The target is a DUF3168 domain-containing protein from Kribbella, possibly just one domain of it: MITTRKSIADALSTVPGIKGYAKKPKVTKAGDAWPLINELTRGPALVFQTTWRIAVTIGSDEGSAIDKFDTLIPEVTQALQEVVYVDSARPIAVPTEAGDLYGVELIARSE

The starting design is a 65-residue minibinder: SRLERIVEEFVDEGFITLAALERVFREFGREATARELRRILRRARRDGDQEKVIMVRFMLDALAQ

This is the structural model for those sequences.
């Protein structure tokens, strides 16, 4: 199976409270998640590899979002395991017209 | 342009294969592909389309080899 932005979105949508999108939605709501291409590289044996930045929004209250990182990151990583390899995660803020949405960004690779 | 639509398909899928890249070079010619990719790159940078920038730069780097 070839990993695409759609397959990542579908995998993200299996996590309760998360709605995965193939691309960042124009109107972003808490629980929305989407991949972005971060890098394309040449992998072993001349296979091209995509590195992804996967954003997962949690909510507009920073403290409440941070409290959920330890639960959410393993849950999302598990959901993604058949489509990408998750290397790391970090906190992010996603600006929207209604203010910032806080969440996590996963760095992941597909072959 | 047709090349830009092909680039957009690569971005929409999130991957590119060597076979697909070689097919592009064969269809359009390496020099013409490079010229059009540089034009696409300038537009993508101007528009803030970072994923297209990443894809086009990768394709240009592959052409240089």
């Amino acid at each position: 199976m070839i990993t695409t932005r759609k397959s990542i979105a579908d995998a993200l949508s299996t996590v309760p409270g998360i709605k995965g999108y193939a691309k960042k939605p124009k109107v972003t709501k808490a629980g929305d998640a989407w991949p972005l291409i971060n890098e394309l590289t040449r992998g072993p044996a001349l296979v091209f590899q995509t590195t992804w930045r996967i954003a997962v929004t949690i909510g507009s209250d920073e403290g409440s979002a941070i409290d959920k990182f330890d639960t959410l990151i393993p849950e999302v990583t598990q959901a993604l395991q058949e489509v990408v390899y998750v290397d790391s995660a970090r906190p992010i803020a996603v600006p929207t017209e209604a203010g910032d949405l806080y969440g996590v960004e996963l760095i992941a690779r597909s072959e | 342009s047709r090349l830009e639509r092909i680039v957009e398909e690569f971005v929409d899928e999130g991957f590119i294969t060597l076979a697909a890249l070689e097919r592009v070079f064969r269809e359009f010619g390496r020099e013409a592909t490079a010229r059009e990719l540089r034009r696409i790159l300038r537009r993508a940078r101007r528009d803030g389309d970072q994923e297209k920038v990443i894809m086009v730069r990768f394709m240009l780097d592959a052409l240089a080899q």

The site centers on the target's strand residues Leu36 to Arg42, Phe48 and Thr50, along with Ile2, Thr4, Arg5 and Lys23. The binder meets it with the end of helix 1, the following loop, helix 2, helix 4 and its C-terminal residue. Structures and binding outcomes alike are computed, not measured.

Each step mutates the parent sequence, meaning the best design so far, and is judged against it. Residues belong to the binder unless marked as the target's.

Problem: Give a verdict on p.Glu51Trp: is predicted binding tighter, looser or the same?

Solution: Much looser. Glu51, on helix 4, forms a salt bridge with target Arg5, hydrogen-bonds to the backbone of target Ile37, and rests against that residue and target Leu36. With tryptophan, no reliable complex emerges. Losing the carboxylate is a likely cause.

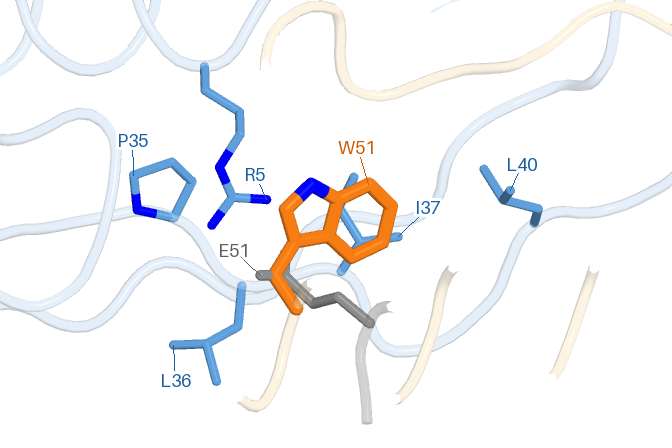
The p.Glu51Trp mutation near target Arg5, Leu36 and Ile37, with the old side chain gray, the new one orange and target residues blue. In every panel, a dashed line is a polar contact in that particular model; the description keeps to bonds found in a majority of the models.

Problem: What does p.Ile16Met do to predicted affinity?

Solution: It lowers it. Either side chain at this loop position lies against target Phe48, but Ile54 loses contact with target Leu40. Flexible methionine may brace the interface less well than branched isoleucine.

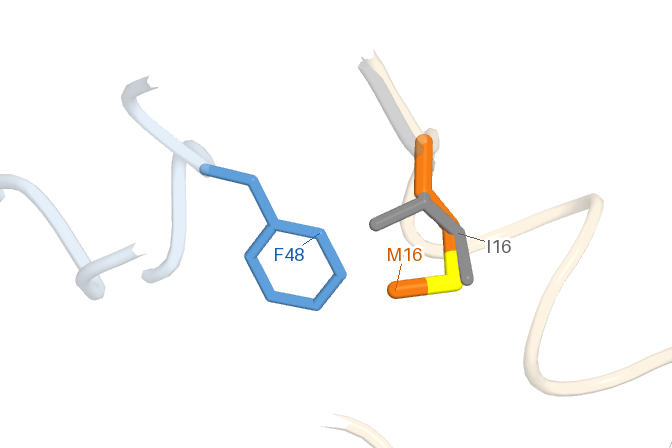
The p.Ile16Met mutation beside target Phe48.

Problem: Is modelled binding impaired by p.Leu18Ala?

Solution: Not at all; it is enhanced. Alanine keeps leucine's contact from helix 2 to target Phe48, while Gln65 trades its hydrogen bond to target Arg42 for packing. The contacts offer no clear explanation, though a smaller side chain may fit more comfortably. Ala18 joins the parent sequence.

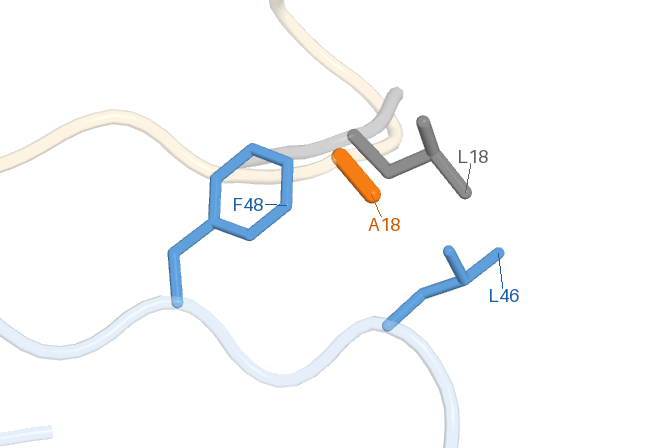
The p.Leu18Ala mutation with target Leu46 and Phe48.

Problem: Indicate whether p.Leu21Val raises, lowers or preserves computed binding.

Solution: It lowers it. Leu21, also on helix 2, sits against target Phe48, whereas valine only grazes the ring. This position apparently needs leucine's reach, so Leu21 stays.

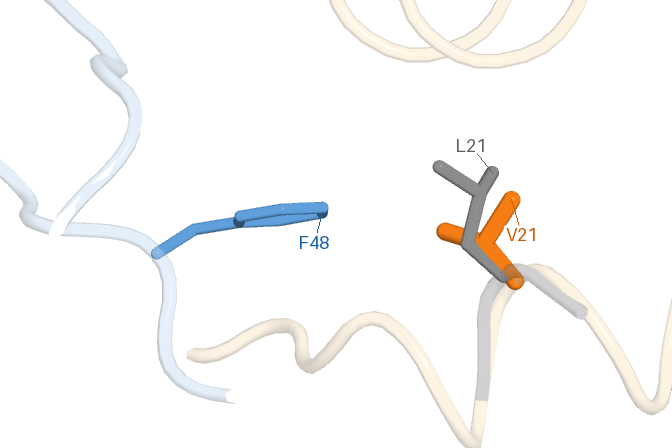
The p.Leu21Val mutation beside target Phe48.

Problem: Before p.Ile54Asp goes on an order sheet, is it expected to hurt binding?

Solution: Yes, severely. Ile54, on helix 4, lies along the target strand from Ile37 to Leu40, and the aspartate variant has no dependable docking arrangement. Burying a charge there probably costs hydration while sacrificing hydrophobic contact.

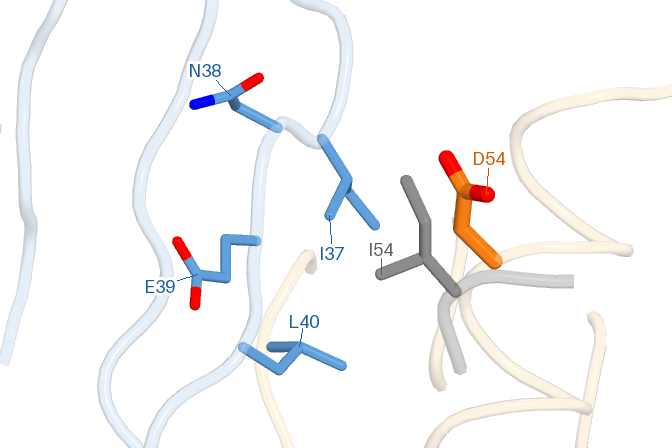
The p.Ile54Asp mutation along target Ile37 to Leu40.

Problem: Assess whether a variant combining p.Thr17Tyr, p.Ala18Thr, p.Ile54Phe and p.Gln65Asp is likely to gain or lose predicted affinity.

Solution: It is likely to lose a great deal. In the parent sequence, Thr17 brushes target Phe48, Ala18 rests on it, Ile54 covers the target strand and Gln65 meets target Arg42. The variant cannot be placed with confidence. Phe54 might crowd the strand, but no mutation can be singled out.

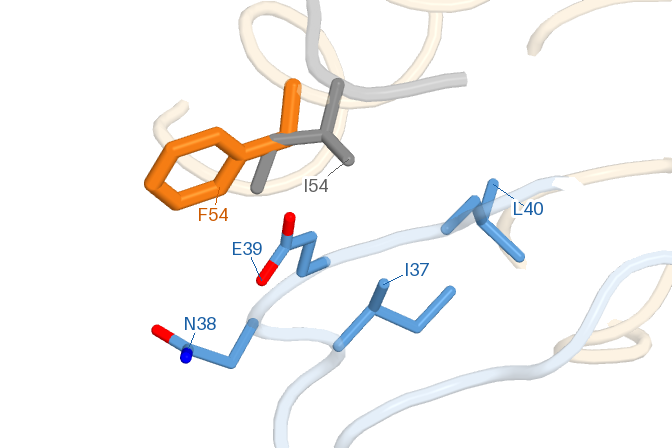
The p.Ile54Phe mutation along target Ile37 to Leu40.

Problem: Give a verdict on p.Phe15Tyr, p.Ile16Tyr, p.Thr17Val and p.Ile54Asn together: tighter, looser or the same in the model?

Solution: Far looser, with no trustworthy complex. These mutations alter the loop, where Phe15 meets target Ile2 and Thr4 and Ile16 meets target Phe48, while making position 54 polar. Either disturbance could be responsible.

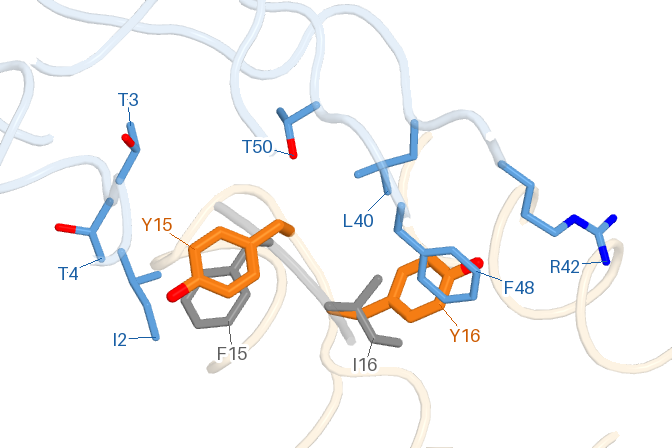
The p.Phe15Tyr and p.Ile16Tyr mutations, overlaid on the earlier pose, near target Ile2, Thr4 and Phe48.

Problem: What does p.Thr17Leu do to expected affinity?

Solution: It lowers it. Threonine skims target Phe48; leucine instead skims target Ile2, Leu46 and Val47. Backbone hydrogen bonds appear from Ile16 to target Phe48 and from Ala18 to target Leu46, but Ile54 loses target Leu40 and Gln65 stops packing against target Arg42. The loop may gain its bonds at the expense of helix 4.

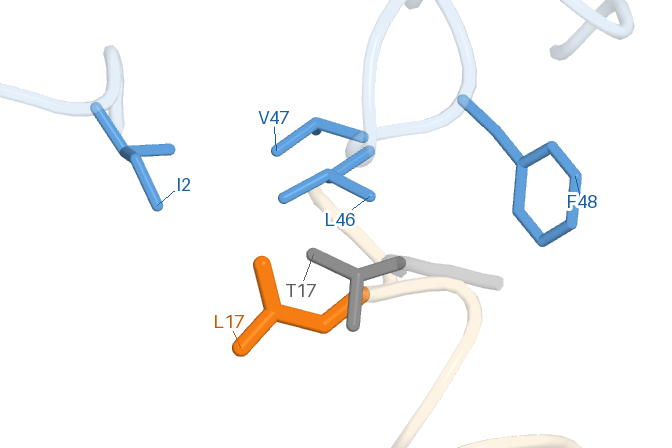
The p.Thr17Leu mutation among target Ile2, Leu46, Val47 and Phe48.

Problem: Is predicted binding impaired by p.Asp12Glu?

Solution: Yes, it is impaired. Glutamate preserves the salt bridge from helix 1 to target Lys23 and adds a backbone-mediated hydrogen bond with target Arg5, while Gln65's packing against target Arg42 lapses. These changes do not readily explain the decline; the longer side chain may cost more to hold still.

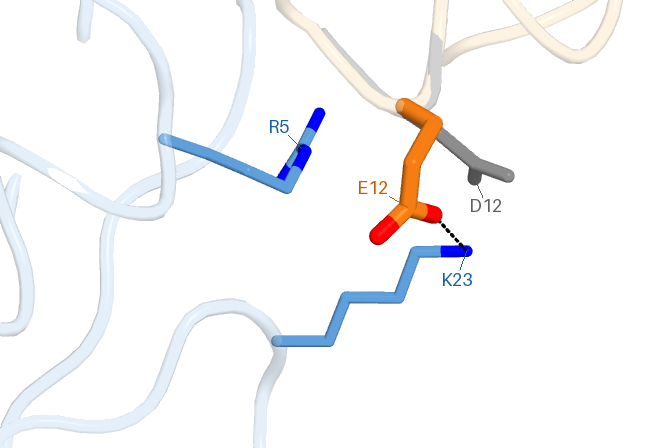
The p.Asp12Glu mutation with target Arg5 and Lys23.

Problem: Indicate whether p.Glu51Ile raises, lowers or preserves modelled binding.

Solution: It lowers it sharply. The binder docks differently, with Ile51 against target Arg42 and Leu46, and glutamate's bonds to target Arg5 and Ile37 are gone. Since tryptophan also fares badly, those polar bonds probably anchor the binder's orientation.

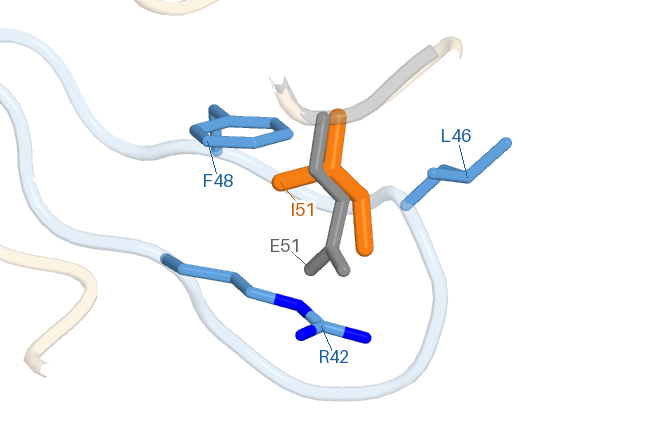
The p.Glu51Ile mutation near target Arg42, Leu46 and Phe48, with the old binder overlaid on the new pose.

Problem: Before anyone orders p.Phe15His, is it predicted to hurt binding?

Solution: No, it helps. Phenylalanine contacts target Ile2 and Thr4; histidine keeps only the former, and Glu13 now settles against target Thr4. A smaller, more polar ring may suit this edge of the site. His15 is carried forward.

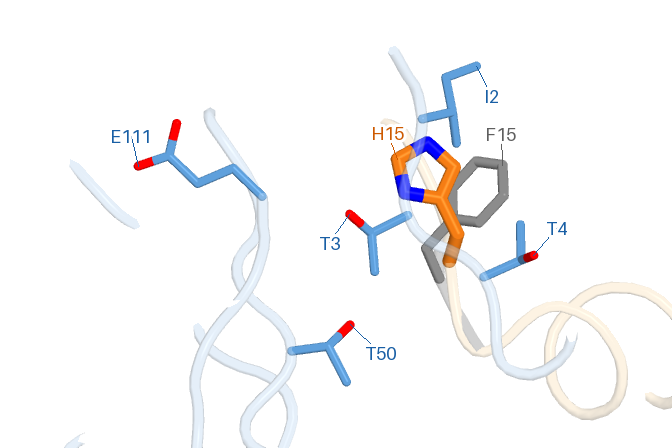
The p.Phe15His mutation near target Ile2, Thr4, Thr50 and Glu111.

Problem: Assess whether p.Thr17Pro, p.Leu21His, p.Ile54Val and p.Gln65Asn together are likely to gain or lose computed affinity.

Solution: A large loss is likely. Val54 reaches target Asn38 and Glu39 but misses the hydrophobic target Ile37 and Leu40. His21 still meets target Phe48, Pro17 has no lasting contact, and Asn65 remains marginal at target Arg42. Ile16 gains target Leu40, but Ala18 leaves target Phe48 and Glu13 leaves target Thr4. Thinner hydrophobic coverage is a plausible cause, though the mutations cannot be separated.

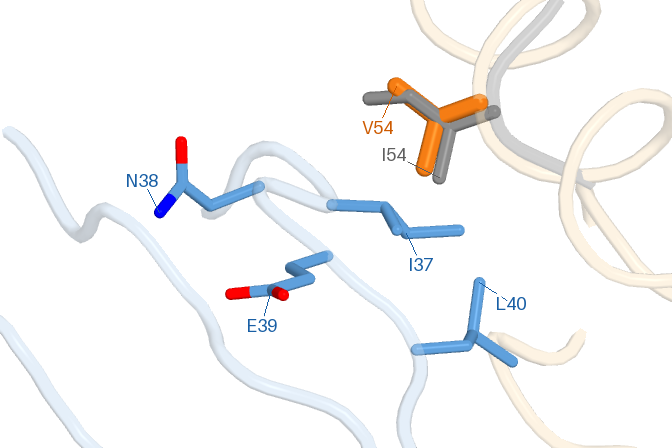
The p.Ile54Val mutation along target Ile37 to Leu40.

Problem: Give a verdict on p.Leu21Ile, p.Ile54Phe, p.Phe58Leu and p.Asp61Glu combined: is binding predicted to be tighter, looser or the same?

Solution: Much looser, and no convincing complex forms. Asp61 has no stable contact to lose, but Phe58 spans target Leu40, Thr41, Arg42 and Phe48, flanked by Leu21 and Ile54. Reshaping this cluster probably spoils its fit, even though it stays hydrophobic.

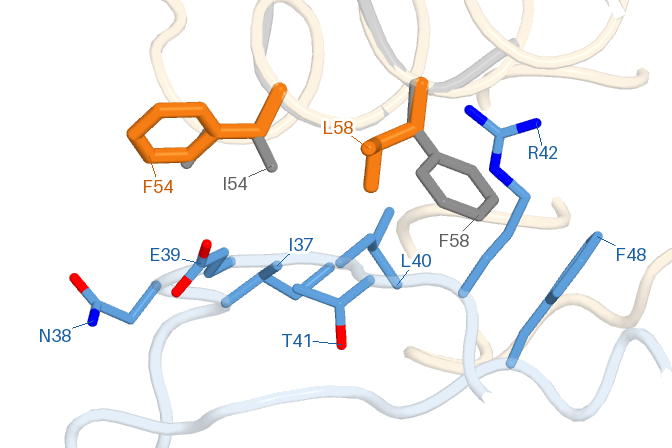
The p.Phe58Leu and p.Ile54Phe mutations, overlaid on the earlier pose, near target Ile37 to Arg42 and Phe48.

Problem: What do p.His15Arg, p.Leu21Ile, p.Glu51Ile and p.Ala62Arg jointly do to predicted affinity?

Solution: They lower it greatly, leaving the binder's placement uncertain. In the parent sequence, His15 meets target Ile2, Leu21 meets target Phe48, and Ala62 lies near target Arg42, which could repel another arginine. Removing Glu51's anchor may suffice, since p.Glu51Ile alone is already very damaging.

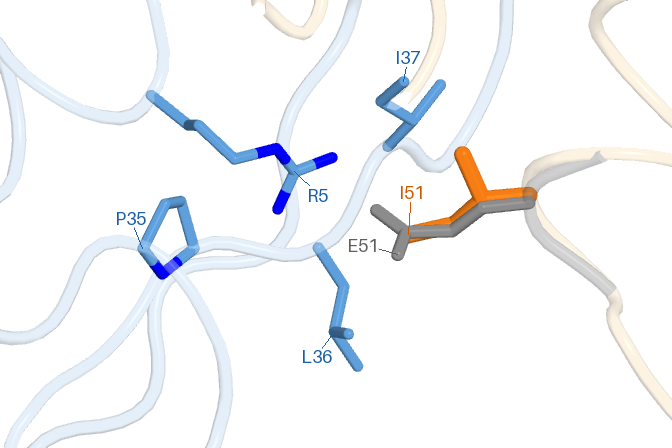
The p.Glu51Ile mutation, overlaid on the earlier pose, near target Arg5, Pro35, Leu36 and Ile37.

Problem: Is computed binding impaired by p.Gln65Asp?

Solution: No, it is roughly preserved. The terminal glutamine hardly reaches target Arg42, while aspartate forms a salt bridge with it. Such a bridge may be worth little at a mobile chain end. The parent sequence keeps Gln65.

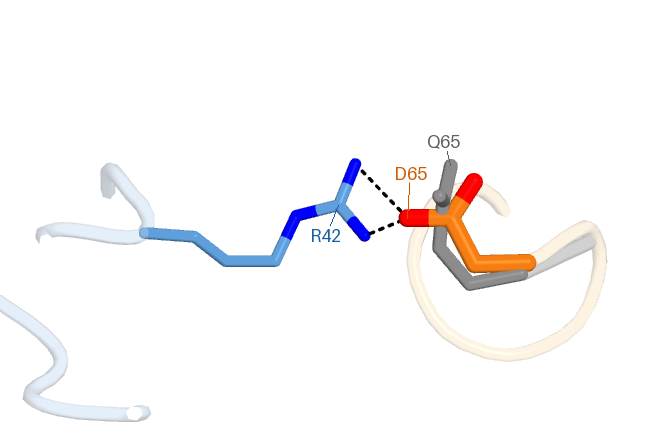
The p.Gln65Asp mutation beside target Arg42.

Problem: Indicate whether p.Val11Ile, p.Glu13Tyr, p.Ala62Val and p.Gln65Asp together raise, lower or preserve predicted binding.

Solution: They raise it. Val62 packs against target Arg42 and Phe48, where alanine scarcely reached the arginine, and both Asp61 and Asp65 form salt bridges with target Arg42. Tyr13 retains glutamate's contact with target Thr4 and its backbone bond to target Arg5. Ile11 only brushes target Arg5 and Ile37. Backbone-mediated bonds from positions 11 and 12 to target Arg5 and from Gly14 to target Thr50 disappear, and Ile16 eases off target Phe48.

Fuller contact around target Arg42 may explain the gain, but Asp65 alone is neutral and the other mutations are not tested singly. All four enter the parent sequence.

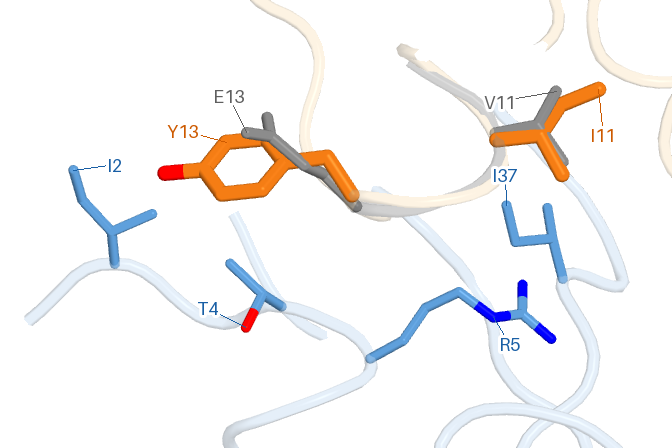
The p.Glu13Tyr and p.Val11Ile mutations near target Ile2, Thr4, Arg5 and Ile37.

Problem: Before p.Ile16Arg goes on an order sheet, is it expected to hurt binding?

Solution: Yes, badly. Ile16 only lightly contacts target Leu40 and Phe48. Arg16 packs against target Phe48 and pairs with its backbone, and Ala18 pairs with the backbone of target Leu46. However, Tyr13 loses its bond to target Arg5, Ile54 loses target Glu39, and Asp61 loses its salt bridge. As with p.Thr17Leu, new loop bonds seem to displace more useful contacts.

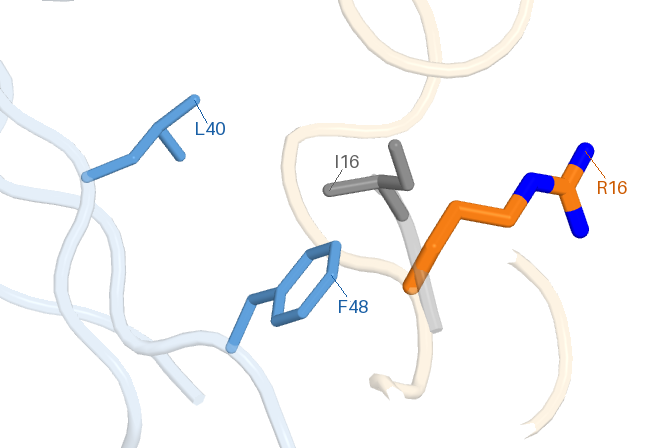
The p.Ile16Arg mutation near target Leu40 and Phe48.

The best design carries p.Val11Ile, p.Glu13Tyr, p.Phe15His, p.Leu18Ala, p.Ala62Val and p.Gln65Asp. It has a confidently modelled interface and is predicted to bind far better than the starting design: SRLERIVEEFIDYGHITAAALERVFREFGREATARELRRILRRARRDGDQEKVIMVRFMLDVLAD

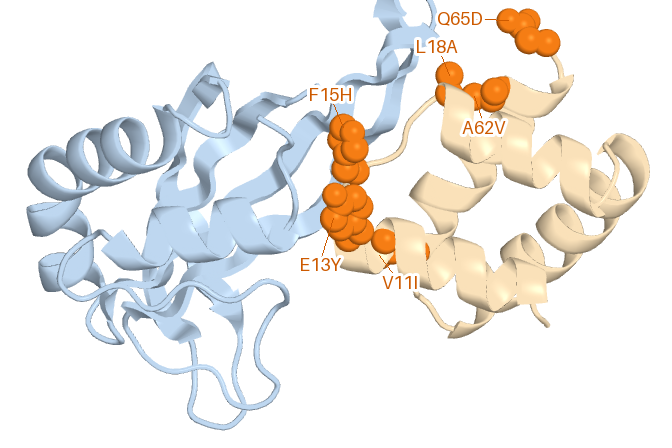
The final complex, with the target pale blue, the binder pale orange and side chains that differ from the start as orange spheres.

For this target, the predictions favor glutamate at binder position 51, bonded to target Arg5 and the backbone of target Ile37, and isoleucine at 54, covering target Ile37 to Leu40. Met55 and Phe58 continue that hydrophobic face. Around target Phe48, they favor small Ala18, longer Leu21, and Ile16 and Thr17 in the loop. At the edges, they prefer short, acidic Asp12 for target Lys23 and compact His15 for target Ile2. Tyr13 at target Thr4, and Val62 with Asp61 and Asp65 at target Arg42, are supported only in combination.

The predictions disfavor hydrophobic replacements at 51, a negative charge at 54, shortening Leu21, and loop mutations that add backbone bonds while loosening helix 4. Every variant that replaces Glu51 or Ile54 is predicted to bind far worse, so those are the residues to protect first.